# A minibinder at the surface of a terpene synthase

The target is a terpene synthase, or possibly one domain of it. The site is mostly helical, with aromatic and other nonpolar side chains bordered by acidic ones.

Target sequence: MPQNIEFDIPAPAGISPDLDAARHRNLAWVRRTGLVGDGAPLDWYTSWAMPGLAALGYPHARGAELDLCADAMAFFFVFDDQFDGRLGQDPARAARVCQRLIDVVNGGSTSPDREHDPCTAAFADIWRRVRLDAPPGWAPRVAHEWEYYFAAHPHEAANRRRGTPGDMETSRLRPHGADL

The binder has 69 residues and three helices, and starts as: MSEAERVSEDLLDRLRRSVESGTATPEARIYLELVIDTYAGSDDDDPIVRPLVPVGYLFLQRAQARRRR

Predicted starting complex, target first:
Amino acid sequence: MPQNIEFDIPAPAGISPDLDAARHRNLAWVRRTGLVGDGAPLDWYTSWAMPGLAALGYPHARGAELDLCADAMAFFFVFDDQFDGRLGQDPARAARVCQRLIDVVNGGSTSPDREHDPCTAAFADIWRRVRLDAPPGWAPRVAHEWEYYFAAHPHEAANRRRGTPGDMETSRLRPHGADL
Amino acid sequence: MSEAERVSEDLLDRLRRSVESGTATPEARIYLELVIDTYAGSDDDDPIVRPLVPVGYLFLQRAQARRRR
Repeated sequence: MPQNIEFDIPAPAGISPDLDAARHRNLAWVRRTGLVGDGAPLDWYTSWAMPGLAALGYPHARGAELDLCADAMAFFFVFDDQFDGRLGQDPARAARVCQRLIDVVNGGSTSPDREHDPCTAAFADIWRRVRLDAPPGWAPRVAHEWEYYFAAHPHEAANRRRGTPGDMETSRLRPHGADL
Repeated sequence: MSEAERVSEDLLDRLRRSVESGTATPEARIYLELVIDTYAGSDDDDPIVRPLVPVGYLFLQRAQARRRR
């Protein structure tokens, strides 16, 4: 079932006036990258209103700035959702997925194949956009922190395999959106 | 607590400390308040809170890089 999350936002924060346009562009982006599949996965994705969260969290952002936030939310949300399901049950697959993402932050994977690796392609697009305004040397300095973030996931998948989960149908989200 | 959750909590702590120390941008403070309020309004099982943390940290890093240019 789709879920609607209620947000309790401080009154003075406001909301980006560019939300409606960002909603359209973000939907096109998740479909174009293949991050979210058509049908039920897409219905599930739209129920979370990612561009709304971006507009509330960054009330002064507009255009490409707001789009980058919404697209980043879409990626991390889908990645986290997939990891709560099948991806987090398969250490070898988790390791392969996360290594490709780590390769992106380290400059080793700049043109991923969307048809066969939409998750890495989506993240590579986000990372490219983040770097556009960054000074030289910024990306290498912060890469280790993102390696730390992604590398924790295959370790957790290995721990779950050793624990032999009893019921995997209790995954909160549907794992069929992106091909991970 | 899973390792993935531990990493997300570490990033949240870094974000929180940056805001509390005054080294974060005003935008980071607004976003942190959104994350905290979302957590307070959601069940522990709700998947929305965890992925908001790396987004906030990414944008904090980006904002800090842009201020150094």

Structures and binding outcomes alike are computer predictions, not measurements. Each mutant is compared with its parent, the best design so far.

## Helix 3 and the edges of the interface

The first mutant has glutamine in place of the binder's Gly41, which makes no steady target contact, and lysine in place of Pro54, which rests against target Phe76, Trp146 and Tyr149. Predicted binding worsens sharply, and no reliable bound arrangement emerges. Burying a charge among aromatic rings is a likely cost, though the glutamine may contribute.

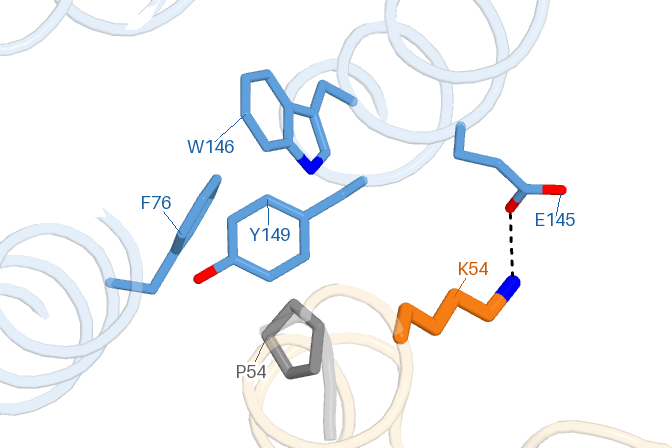
Lysine (orange) in place of Pro54 (gray), with target Phe76, Glu145, Trp146 and Tyr149 in blue. Dashes in these pictures mark polar contacts in a single prediction; only those that persist from model to model count as bonds in the text.

Next come serine in place of Glu3, aspartate in place of Glu27 and glycine in place of Ala65. Glu3 meets target His155 and Glu156, Glu27 grazes target Gly57 and Tyr58, and Ala65 lies against target Trp138. Relative to the parent, these make the predicted interaction far weaker. With the binder's placement uncertain, contacts cannot identify a cause.

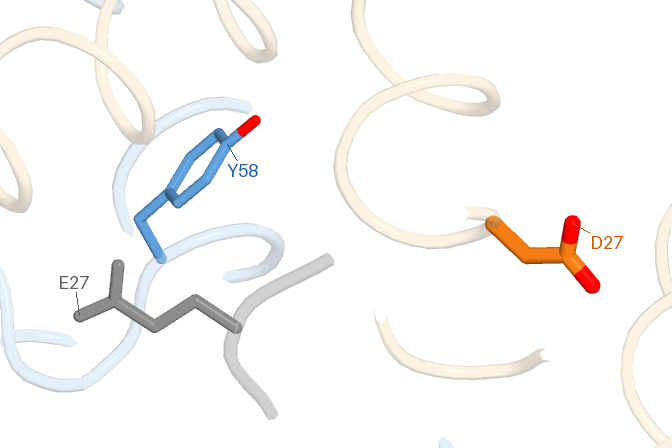
Aspartate in place of Glu27, overlaid on the parent's pose beside target Tyr58.

Another mutant has just serine in place of Glu3 and glycine in place of Ala65. The pair greatly weakens modelled binding, so the aspartate is not needed for such a loss. Glycine is a plausible cause, since it removes the methyl group touching target Trp138 and tends to loosen helices.

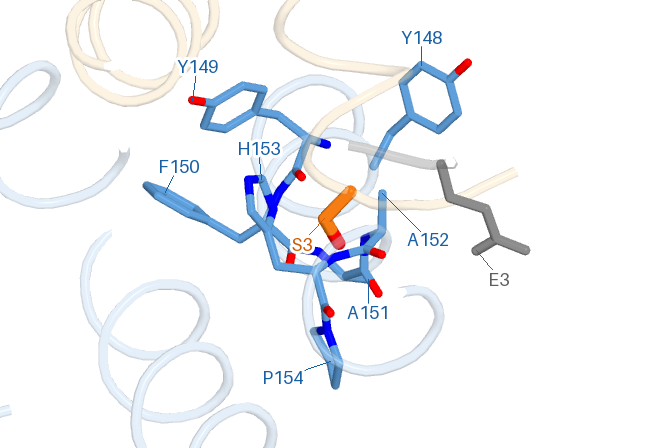
Serine in place of Glu3, overlaid on the parent's pose with target Tyr148 through Pro154.

## Along helix 2

Aspartate in place of Glu27 now joins leucine in place of Thr38, which has no lasting contact with the target. Predicted engagement falls far below the parent's. Neither original residue touches much, so the contacts leave this unexplained.

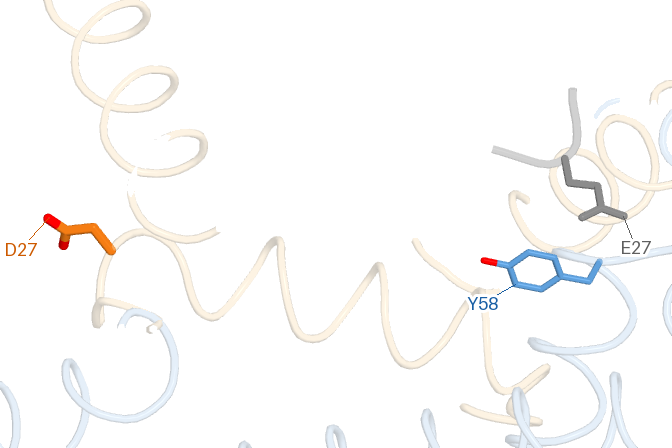
Aspartate in place of Glu27, superimposed on the parent's pose near target Tyr58.

The same aspartate is then paired with glutamine in place of Gly41, again changing positions with little or no target contact. The computed verdict is strongly unfavorable. This glutamine has now appeared in two poor mutants, so the binder's fold may need glycine here, but the contacts offer no explanation.

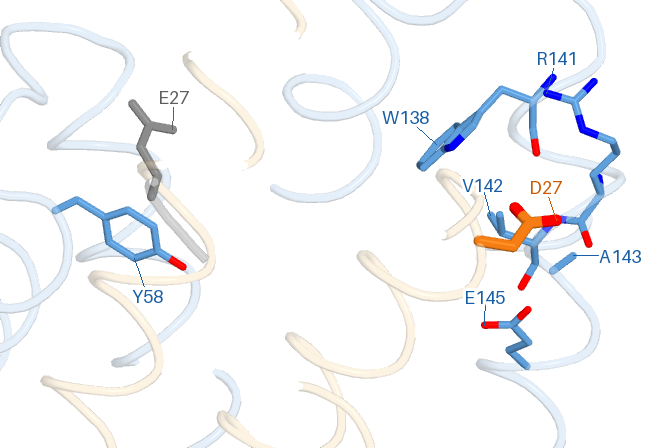
Aspartate in place of Glu27, overlaid on the parent's pose with target Tyr58, Trp138, Val142 and Glu145.

The next mutant puts leucine in place of Glu27 and phenylalanine in place of Asp46, a loop residue that brushes target Trp48. Predicted binding worsens greatly, with no dependable complex to inspect. Trading two peripheral charges for greasy groups may leave nonpolar surface exposed to water.

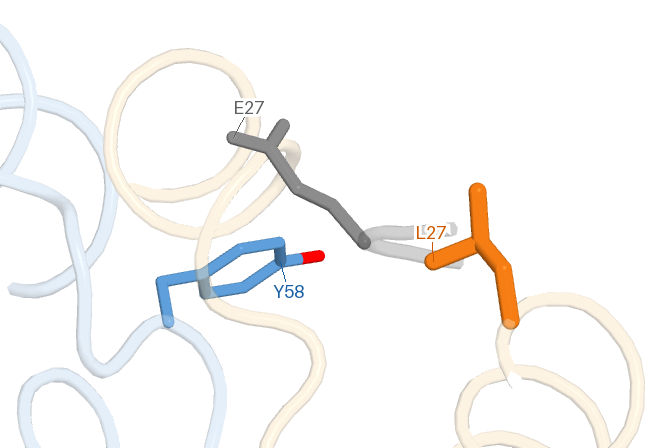
Leucine in place of Glu27, overlaid on the parent's pose beside target Tyr58.

## The face of helix 3 and its neighbors

Lysine in place of Pro54 returns, with leucine in place of both Tyr31 and Gln61. Tyr31 leans on target Gly57, Tyr58 and Met73, while Gln61 hydrogen-bonds to target Glu145 and Trp146. The trio makes the modelled interaction far weaker. It probably compounds a buried charge with lost aromatic packing and hydrogen bonds.

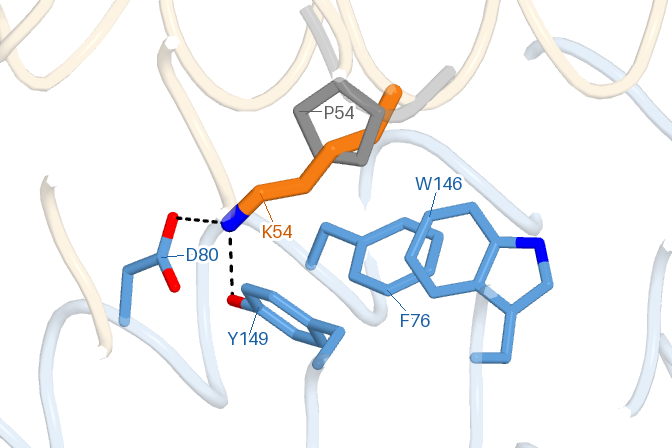
Lysine in place of Pro54, with target Phe76, Asp80, Trp146 and Tyr149.

Now come leucine in place of Asp10, isoleucine in place of Val55 and serine in place of Phe59. Asp10 hydrogen-bonds to target Tyr148, Val55 sits against target Ala72, Met73 and Phe76, and Phe59 covers target Tyr58, Leu68 and Cys69. Together they severely weaken predicted binding. Serine seems too small and polar for that patch, though the other changes could also matter.

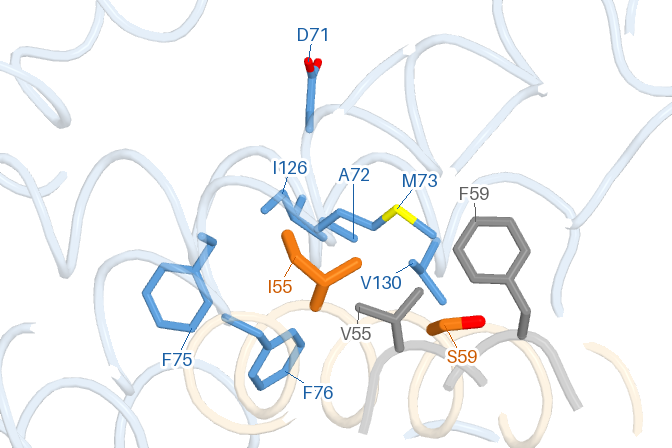
Isoleucine in place of Val55 and serine in place of Phe59, overlaid on the parent's pose with target Ala72, Met73 and Phe76.

Arginine in place of Leu11 accompanies leucine in place of Pro51. Leu11 touches target Tyr149, and Pro51 nestles against target Phe76, Phe77 and Asp80. Expected engagement is greatly reduced. Added charge at one nonpolar contact and added bulk at another could each be responsible.

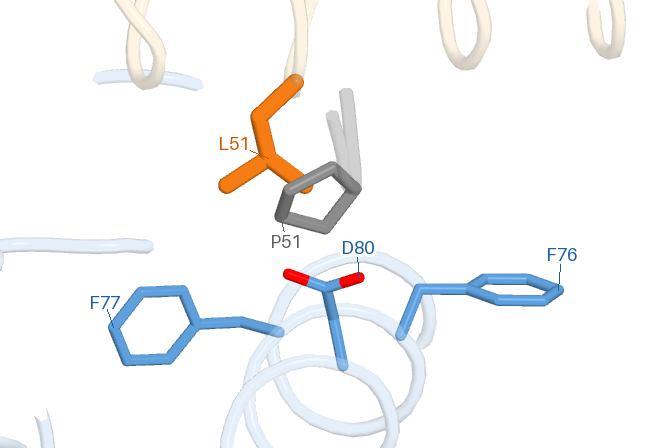
Leucine in place of Pro51, overlaid on the parent's pose with target Phe76, Phe77 and Asp80.

Farther along helix 3, a mutant carries valine in place of Gly56, tyrosine in place of Arg62 and alanine in place of Arg66. Gly56 only skims target Tyr58. Both arginines form salt bridges with target Glu65, and Arg62 also pairs with target Asp133 and lies along target Leu68 and Val130. The computed result is strongly unfavorable, with no trustworthy bound structure. Crowding by the valine or the tyrosine ring could be the cause, as could losing both positive charges at once.

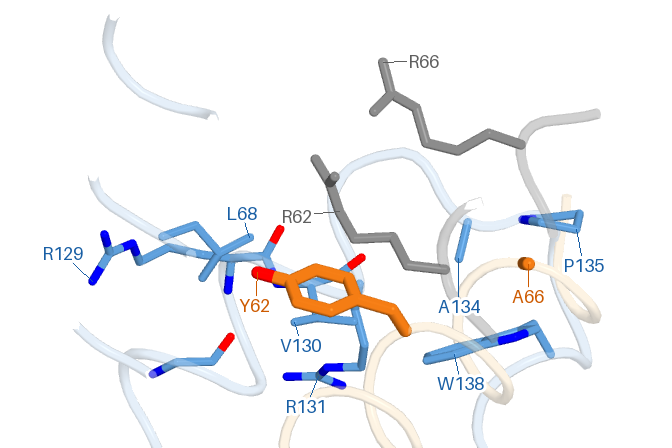
Tyrosine in place of Arg62 and alanine in place of Arg66, overlaid on the parent's pose with target Leu68, Arg129, Val130 and Trp138.

Another mutant has tryptophan in place of Pro51 and asparagine in place of Arg50, which forms salt bridges with target Asp80 and Asp84. Predicted binding worsens steeply. Neutral asparagine cannot keep those bridges, and tryptophan, like leucine, may overfill the proline's space.

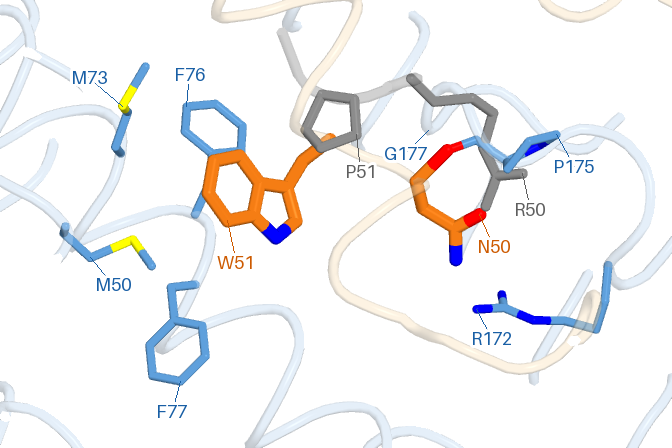
Tryptophan in place of Pro51 and asparagine in place of Arg50, with target Met50, Met73, Phe76 and Phe77.

Next are lysine in place of Val55, valine in place of Leu58 and methionine in place of Arg62. Leu58 fits against target Trp127, Val130 and Trp146, between the other two positions on the same helical face. Relative to the parent, the modelled interaction is far weaker. The likeliest suspect is the lysine, which would bring a charge to nonpolar target Ala72, Met73 and Phe76, although its effect is not isolated.

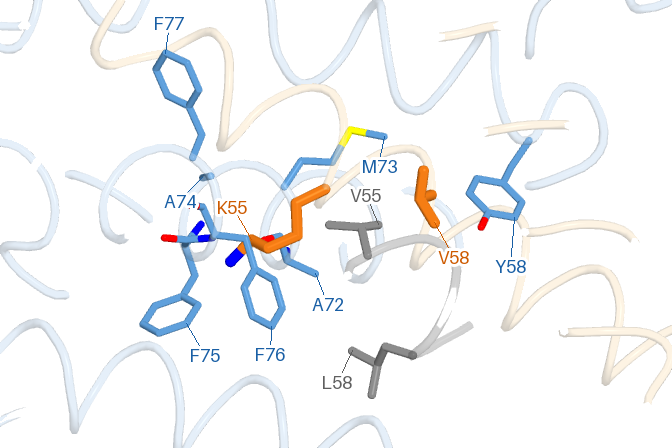
Lysine in place of Val55 and valine in place of Leu58, overlaid on the parent's pose with target Tyr58, Ala72, Met73 and Phe76.

Lysine in place of Pro54 is then combined with leucine in place of Glu3 and alanine in place of Arg62. This alters the contact with the target's aromatic cluster, along with those at target His155 and Glu65. The combination greatly weakens predicted binding. A buried lysine again fits the result, though it has always come with other mutations.

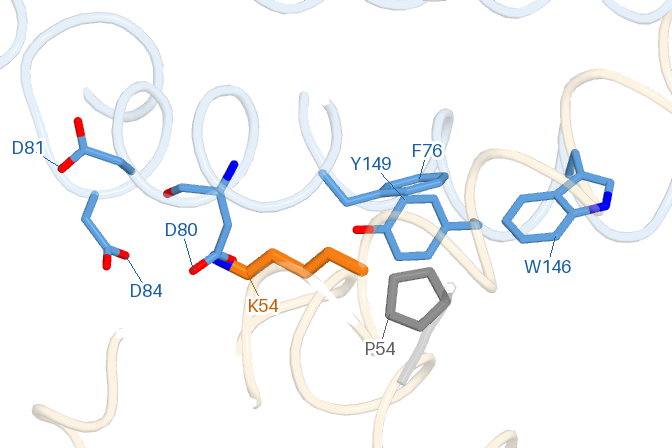
Lysine in place of Pro54, overlaid on the parent's pose with target Phe76, Asp80, Trp146 and Tyr149.

## The starts of helices 1 and 2

Serine in place of Glu3 and aspartate in place of Glu27 now appear with alanine in place of Asp37. Glu3 adjoins target His155 and Glu156, Glu27 just reaches target Gly57 and Tyr58, and Asp37 has no consistent partner. Predicted engagement improves, and this mutant replaces the starting design as the parent.

Ser3 keeps the old contacts and adds hydrogen bonds to the backbone of target Ala152 and Glu156. Asp27 settles against target Tyr58, Ala37 still has no regular contact, and the binder's Arg66 loses its packing against target Asp133. A small, neutral serine may suit the space beside target Glu156 better than another acid does. Still, the serine and aspartate both occur in much poorer mutants, so their value probably depends on context, and no single mutation can take the credit.

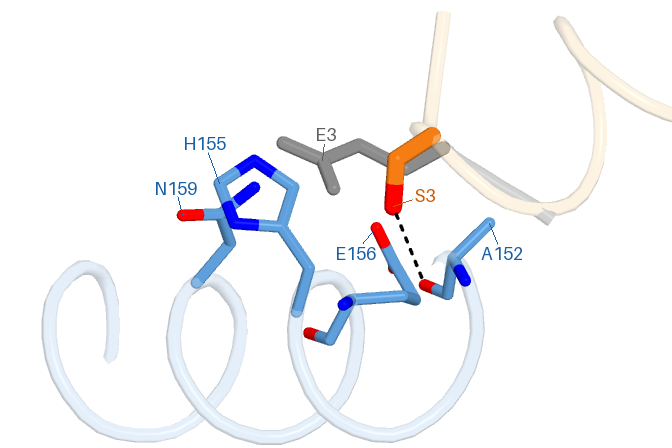
Serine in place of Glu3, with target Ala152, His155, Glu156 and Asn159.

## Helix 3 beside target Leu68

On this new parent come methionine in place of Phe59 and valine in place of Arg62. Phe59 covers target Tyr58, Leu68 and Cys69, while Arg62 bridges to target Glu65 and rests on target Leu68 and Val130. The predicted effect on binding is favorable, and both mutations are kept.

Met59 touches the same three residues as the phenylalanine, and Val62 retains the nonpolar contacts without the salt bridge. Elsewhere, the binder's Asp27 gains packing with target Pro59 and hydrogen bonds to target His60, while the binder's Leu34 and Leu52 lose touch with target Leu56 and Met73, respectively. A flexible methionine and a compact valine may let the binder seat itself a little differently, though their contributions cannot be separated.

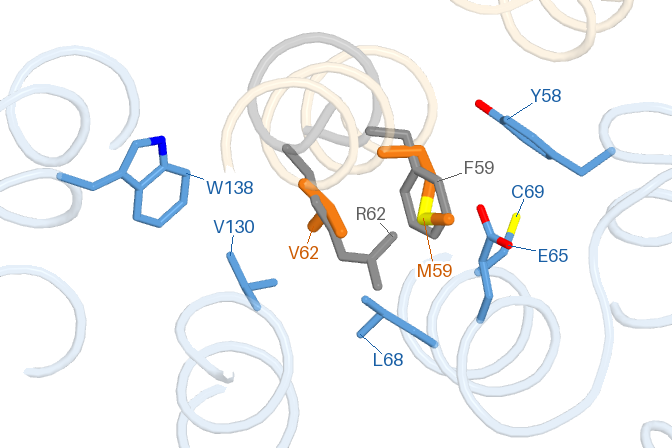
Methionine in place of Phe59 and valine in place of Arg62, with target Tyr58, Glu65, Leu68, Cys69 and Val130.

## The whole interface

The best design overall carries Ser3, Asp27, Ala37, Met59 and Val62. It is predicted to bind far better than the starting design, with a confidently modelled interface.

Final sequence: MSSAERVSEDLLDRLRRSVESGTATPDARIYLELVIATYAGSDDDDPIVRPLVPVGYLMLQVAQARRRR

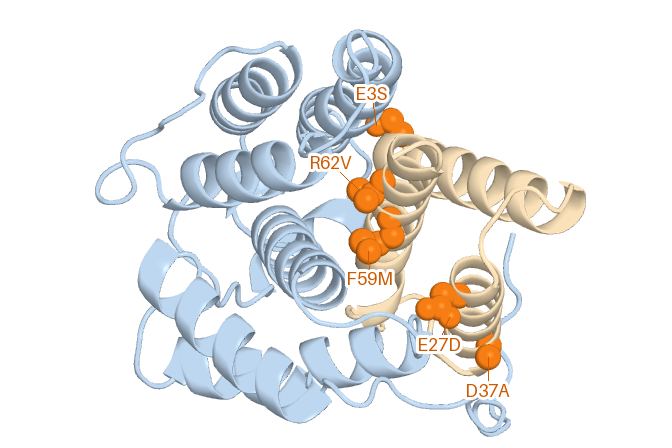
The final complex, with the target in pale blue, the binder in pale orange and the side chains that differ from the start as orange spheres.

The predictions favor a snug nonpolar face on helix 3. The binder's Pro51, Pro54, Val55 and Leu58 cover the surface around target Phe76 and Trp146, and Met59 and Val62 extend that face over target Leu68. Mutants that put lysine at 54 or 55, bulk at 51, serine at 59 or glycine at 65 all fare badly, though each carries other changes too.

Around this core, the favored design keeps the binder's Leu11 and Tyr31 against target tyrosines, Arg50 paired with target Asp80 and Asp84, and Gln61 hydrogen-bonded to target Glu145 and Trp146. A salt bridge from position 62 appears dispensable. At the rim, the predictions favor short polar side chains that can reach the target's backbone, serine at 3 and aspartate at 27, in company with alanine at 37.